Student: The target is a carboxymuconolactone decarboxylase family protein from Actinomycetes, and the site combines helical surfaces, a loop near the N terminus and the C-terminal tail.

The target sequence: MSDERRKRGMETMGRVYAWGTVPDLPGDYFDITASHLFGDIWNREGLSVRDRRLLLFGAIAALGEASVLPVQIDAALANDELSADQLREIAIFLTHYIGWPRGAAFNNLVEARISSHKGSGTQQEFPGPKS

The starting nanobody: QVQLQESGGGLVQAGGSLRLSCAASGRTDILGTMGWFRQAPGKEREFVTAINLIFGFTNYADSVKGRFTISRDNAKNTAYLQMNSLKPEDTAVYYCAGRPSFSVDMNEEYLYWGQGTQVTVSS

How are designs judged?

Tutor: All structures and rankings here are computed predictions, with no measured affinity behind them. Each design is made from the best design so far and compared with it. Replacements are always in the nanobody, and numbering runs sequentially along each chain, without an antibody scheme.

Student: What happens with I to F at position 54 and E to R at position 109?

Tutor: The design ranks worse. In CDR2, I54 rests against target V68 and V71, while E109 in CDR3 only grazes target Q123. One replacement adds bulk and the other reverses a charge, but the variant cannot be placed reliably, so the cause is unclear.

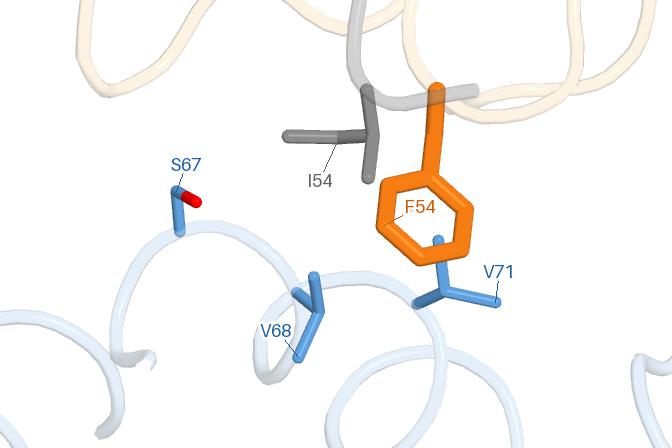
I to F at position 54 near target S67, V68 and V71, with the old side chain gray, the new one orange and target residues blue. Each close-up shows one of several predicted models, with close polar atoms joined by dashes; the discussion ignores those that don't recur across predictions.

Student: And R to K at position 27 with V to R at position 104?

Tutor: That also ranks worse. R27 in CDR1 hardly reaches target A112, and V104 in CDR3 sits against target P23. A long, charged arginine may suit that small nonpolar contact poorly, though there is no dependable model of the new contacts.

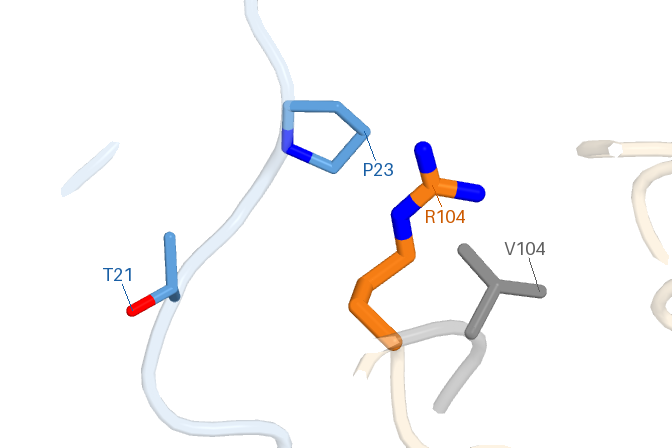
V to R at position 104, beside target T21 and P23.

Student: What about F to W at position 57 and F to Y at position 102?

Tutor: The ranking is about the same, so the starting design stays. F57 in CDR2 touches target W19 and L25, and tryptophan extends this to M13, P23 and F30. In CDR3, tyrosine keeps all of F102's target partners: W19, P70, V71, D74 and R113. Both larger rings seem tolerated, but extra contact need not improve a design.

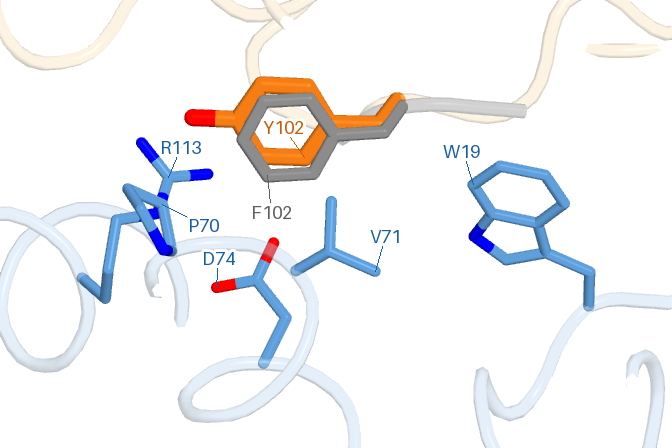
F to Y at position 102, among target W19, P70, V71, D74 and R113.

Student: How do S to H at position 103 and L to P at position 111 fare?

Tutor: They rank worse. In CDR3, S103 lies against target W19, while L111 touches target Q123 and hydrogen bonds backbone to backbone with Q124. Proline lacks an amide hydrogen and restricts the backbone, so it could disturb that pairing, although the variant's placement is uncertain.

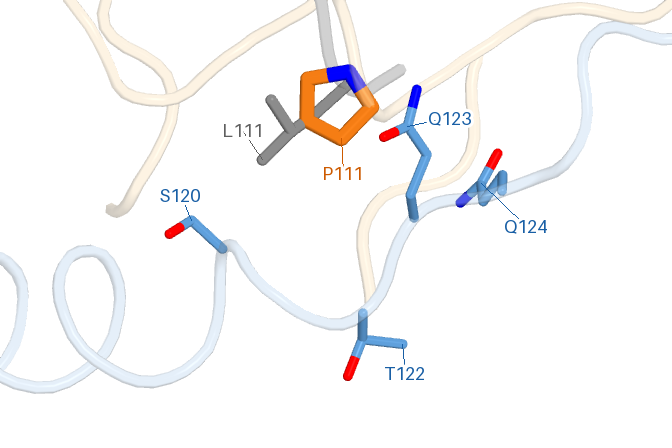
L to P at position 111, near target S120, T122, Q123 and Q124.

Student: And S to L at position 103 with L to I at position 111?

Tutor: This pair ranks worse too. Leucine removes a hydroxyl beside target W19, and isoleucine puts a branch close to the backbone that pairs with target Q124. Either might interfere, but no reliable complex emerges to show how.

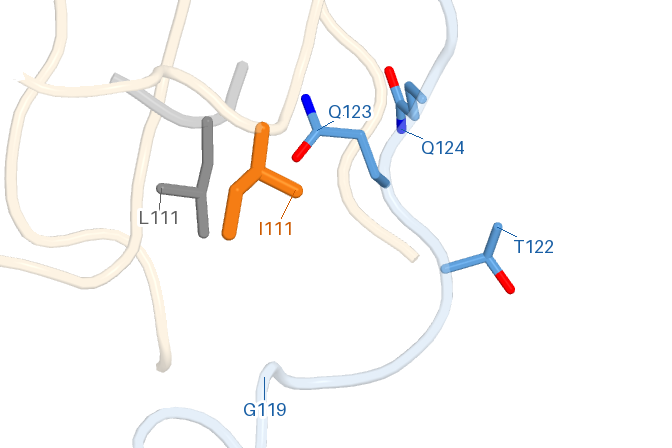
L to I at position 111, near target G119, T122, Q123 and Q124.

Student: What comes of I to F at position 30 and P to N at position 100?

Tutor: The design ranks better, and both replacements carry forward. Each position keeps its backbone hydrogen bond to target R113. In CDR1, F30 now lies against target S115 and S116, and its neighbour D29 gains a backbone bond to target R113. In CDR3, N100 touches target S116 and hydrogen bonds to its backbone. A broad ring and a polar amide appear to complement this helix, though their contributions cannot be separated.

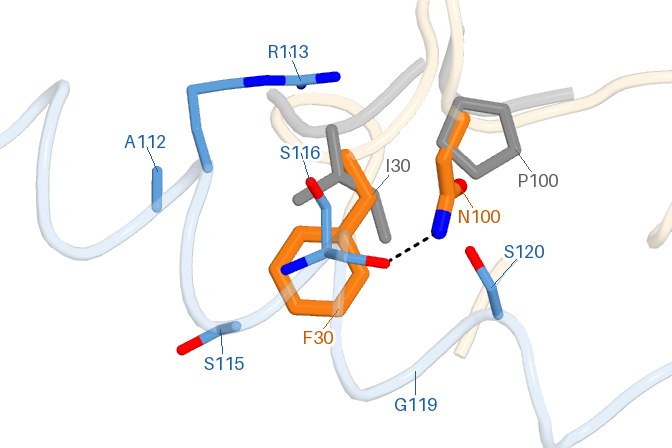
I to F at position 30 and P to N at position 100, near target R113, S115 and S116.

Student: What about F to D at position 30 with S to N at position 103?

Tutor: It ranks far worse. D30 keeps the backbone bond to target R113 but loses the ring's contact with S115 and S116, and binder N100 loses its bond to the target S116 backbone. N103 stays against target W19 and adds a bond to its backbone, which apparently cannot offset the losses along the helix.

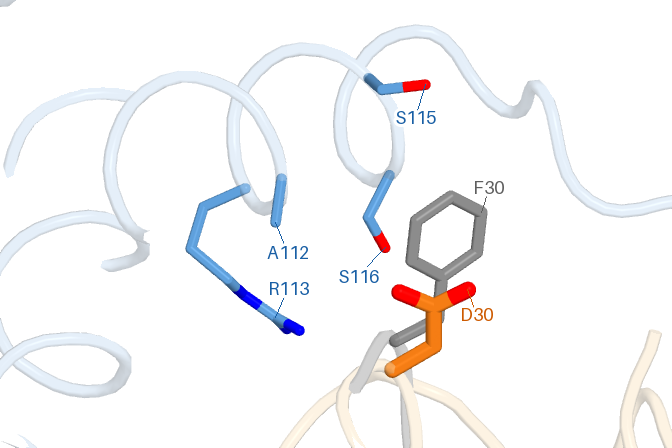
F to D at position 30, beside target A112, R113, S115 and S116.

Student: And I to D at position 54 with Y to H at position 112?

Tutor: This ranks far worse as well. I54 covers target V68 and V71, and Y112 in CDR3 leans on target Q124. Burying a carboxylate against valines is usually costly, a plausible explanation, but the new arrangement is unresolved and histidine may contribute.

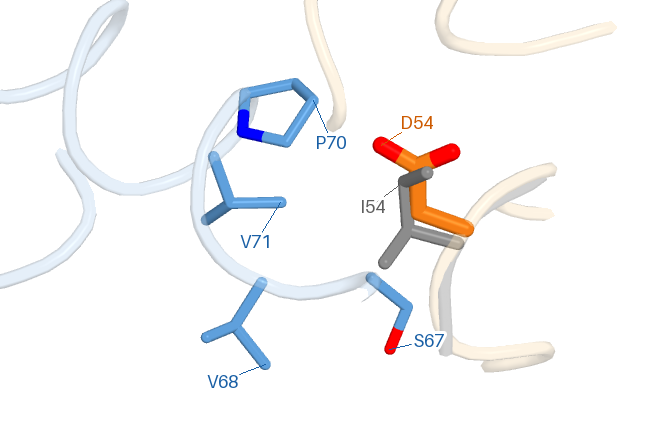
I to D at position 54, laid onto the earlier design's pose near target S67, V68, P70 and V71.

Student: What do S to D at position 103 and E to K at position 108 do?

Tutor: They rank better, giving a new best design so far. D103 remains against target W19 and adds hydrogen bonds to the backbone of G20 and T21. A carboxylate is well suited to accepting bonds from a loop's backbone amides. Binder V104 shifts from target P23 to T21, and binder D105 gains contact with that threonine too. Position 108 in CDR3 has no steady contact before or after, so aspartate offers the more visible explanation, but the charge reversal may also matter.

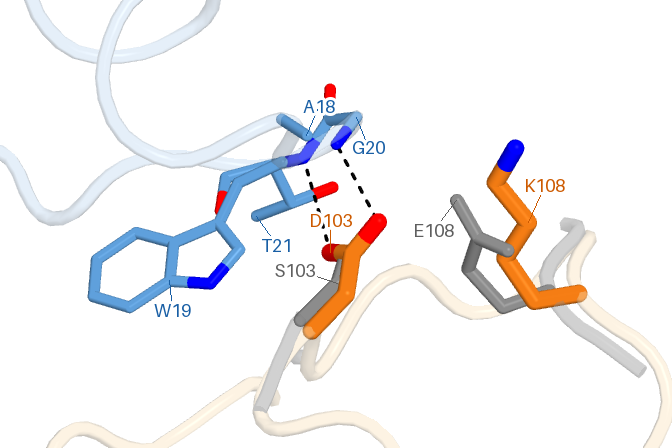
S to D at position 103 and E to K at position 108, with target A18, W19, G20 and T21.

Student: How about I to L at position 54 and Y to F at position 110?

Tutor: That design ranks better, and both are kept. L54 touches target V68 but gives up V71, while F110 in CDR3 makes the same backbone bond to target Q123 as tyrosine. Elsewhere, binder K108 gains a bond to the target A18 backbone, and binder F55 leaves target W19. These small shifts do not clearly explain the gain.

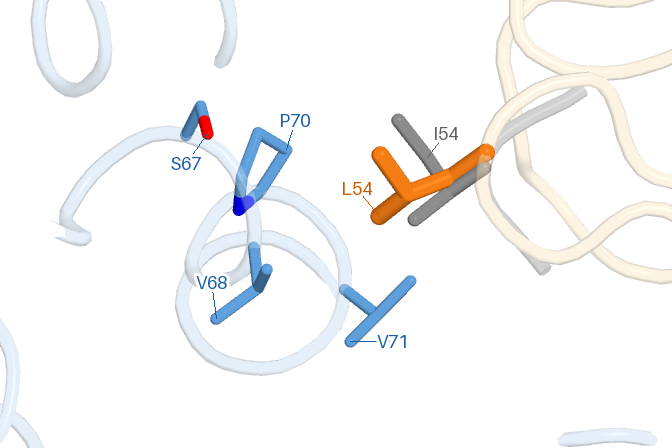
I to L at position 54, beside target S67, V68, P70 and V71.

Student: And N to S at position 52 with F to L at position 102?

Tutor: The result ranks far worse. Leucine keeps target W19 and V71 but loses P70, D74 and R113. In CDR2, serine loses only asparagine's faint contact with target W19. The missing ring is the likelier cause, since it spans the loop and both helices, though framework Q39 also loses contacts with the target's tail.

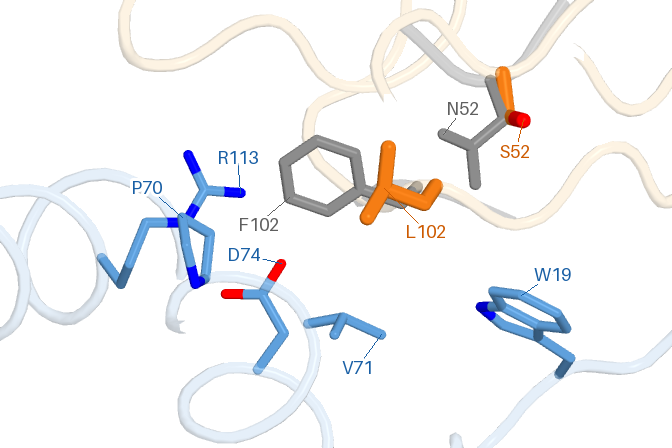
F to L at position 102 and N to S at position 52, with target W19, P70, V71, D74 and R113.

Student: What happens with D to F at position 29 and F to V at position 57?

Tutor: They rank far worse. D29 bonds through its backbone to target R113, and F57 now rests on target W19 and P23. Valine may be too short for that surface, and losing a negative charge near arginine may hurt, but the predicted complex is too uncertain to tell.

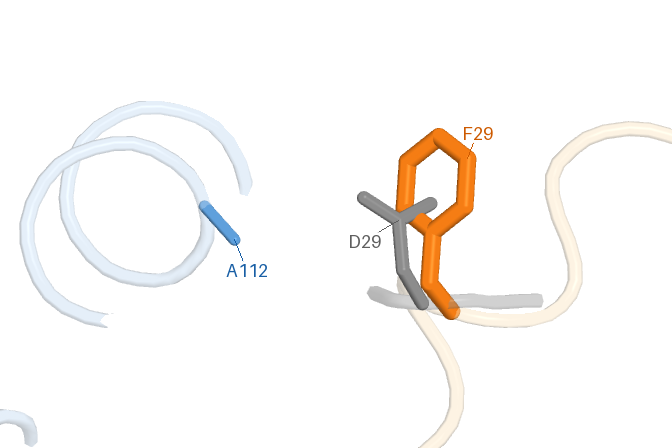
D to F at position 29, laid onto the earlier design's pose near target A112.

Student: And L to F at position 54 with F to M at position 57?

Tutor: Again the design ranks far worse. F54 reaches target V71 as well as V68, and M57 retains target W19 and P23, so the direct contacts do not explain it. Binder F55 trades target V68 for W19, while binder N100 and K108 lose their bonds to target S120 and A18, respectively, suggesting a wider shift in fit.

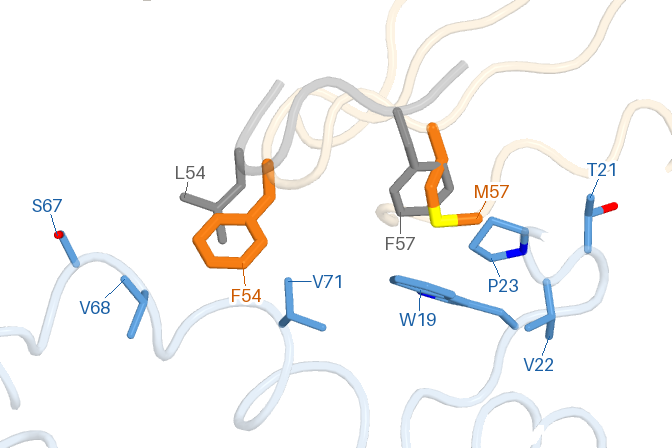
F to M at position 57 and L to F at position 54, near target W19, P23, V68 and V71.

Student: How do S to M at position 101 and D to Y at position 103 compare?

Tutor: Together they rank far worse. S101 in CDR3 only brushes target D74 and R113, whereas D103 bonds to the target backbone at G20 and T21. Tyrosine probably cannot reproduce those bonds, and either larger side chain could crowd the interface, though no trustworthy placement confirms this.

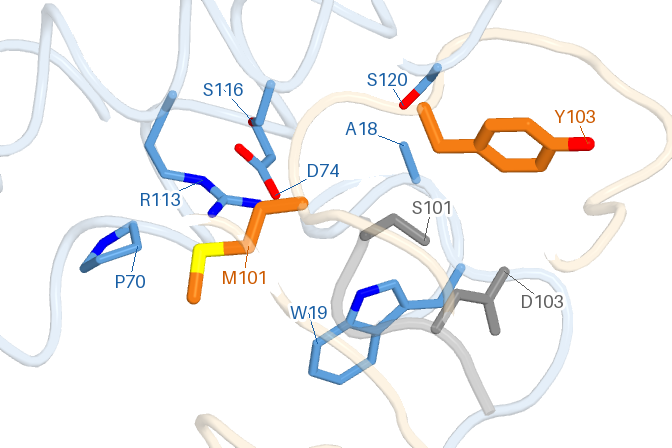
D to Y at position 103 and S to M at position 101, laid onto the earlier design's pose near target A18, W19, D74 and R113.

Student: What about N to M at position 100 and K to N at position 108?

Tutor: That ranks far worse. M100 keeps its backbone bond to target R113 and still touches S116, but the hydrogen bonds to S116 and S120 disappear. N108 loses the bond to target A18. Binder D29 and F30 also lose helix contacts, so position 100 may help seat CDR1.

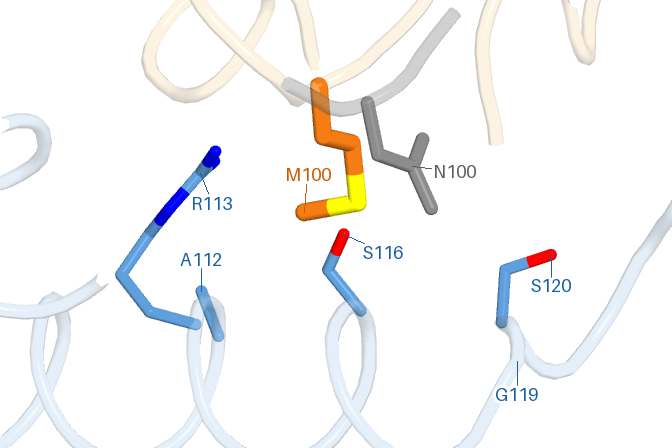
N to M at position 100, beside target R113, S116 and S120.

Student: And F to L at position 30 with S to N at position 101?

Tutor: This one ranks worse. L30 only skims the helix, losing the backbone bond to target R113 and the close contact with S115 and S116. N101, like serine, scarcely meets target D74 and R113. Binder D29 and N100 lose bonds to the helix too. Hydrophobicity alone seems insufficient at position 30.

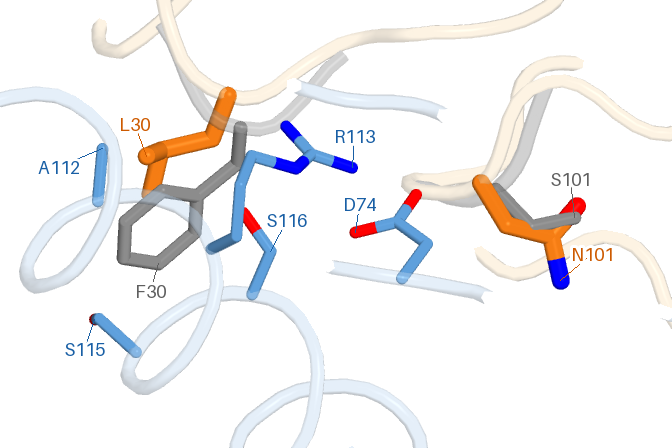
F to L at position 30 and S to N at position 101, near target D74, R113, S115 and S116.

Student: What comes of F to P at position 55 and D to S at position 105?

Tutor: The pair ranks far worse. F55 in CDR2 covers target V68 and V71, whereas proline merely grazes target W19. In CDR3, S105 still hydrogen bonds to target T21 but lacks aspartate's close fit against G20 and T21. Binder D103, K108 and N100 also lose bonds. Both the uncovered valines and the thinner polar network may contribute.

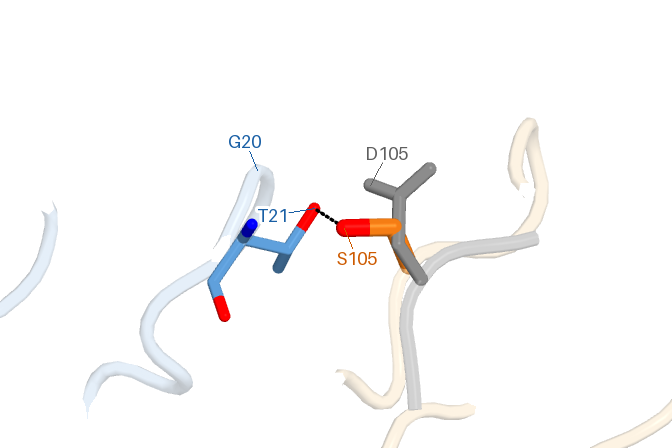
D to S at position 105, beside target G20 and T21.

Student: And F to R at position 55 with E to Y at position 109?

Tutor: It ranks far worse. Arginine brings charge to the position facing target V68 and V71, and tyrosine replaces a glutamate that now hydrogen bonds to target Q123. Either could be harmful, but the variant has no reliably predicted position on the target.

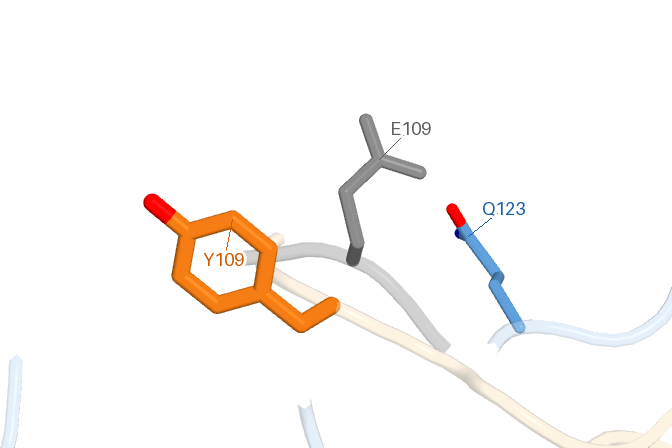
E to Y at position 109, laid onto the earlier design's pose near target Q123.

Student: Which design is best overall?

Tutor: The one combining I to F at position 30, I to L at position 54, P to N at position 100, S to D at position 103, E to K at position 108 and Y to F at position 110. It ranks far better than the start, and its interface is predicted with confidence.

Its sequence: QVQLQESGGGLVQAGGSLRLSCAASGRTDFLGTMGWFRQAPGKEREFVTAINLLFGFTNYADSVKGRFTISRDNAKNTAYLQMNSLKPEDTAVYYCAGRNSFDVDMNKEFLYWGQGTQVTVSS

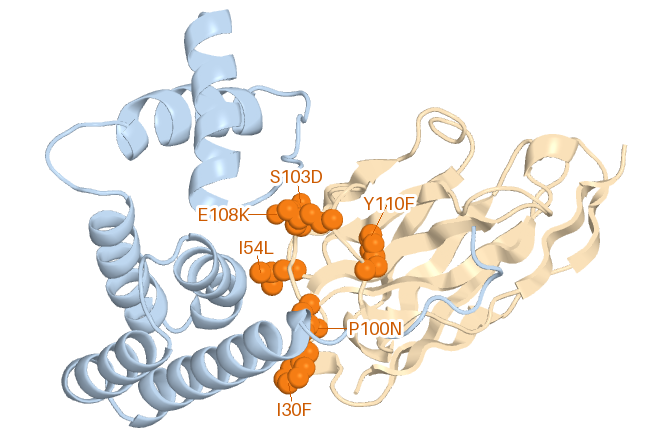
The whole final complex, with the target pale blue, the binder pale orange and side chains that differ from the start as orange spheres.

Student: So what does this target want from a binder?

Tutor: The predictions favor aromatic rings supported by short polar side chains, with the caution that every replacement comes paired with another. Along the target helix from R113 to S120, they favor a ring at binder position 30 and an amide at 100. Position 102 suits phenylalanine or tyrosine, bridging target W19 and the helices. Target V68 and V71 suit nonpolar cover from binder L54 and F55, while a ring at 57 meets target W19 and P23.

For the target loop from A18 to T21, they favor hydrogen bonds from binder D103, D105 and K108. The target's tail runs along binder positions 109 to 113, partly through backbone bonds, and its F126 rests against framework Q39, R45, Y95 and W113, which these designs never vary.

The predictions disfavor designs that remove the rings at 30, 55, 57 or 102, put charge against the target's valines, add bulky side chains at 54 or 103, or give up the amide at 100 or the leucine at 111.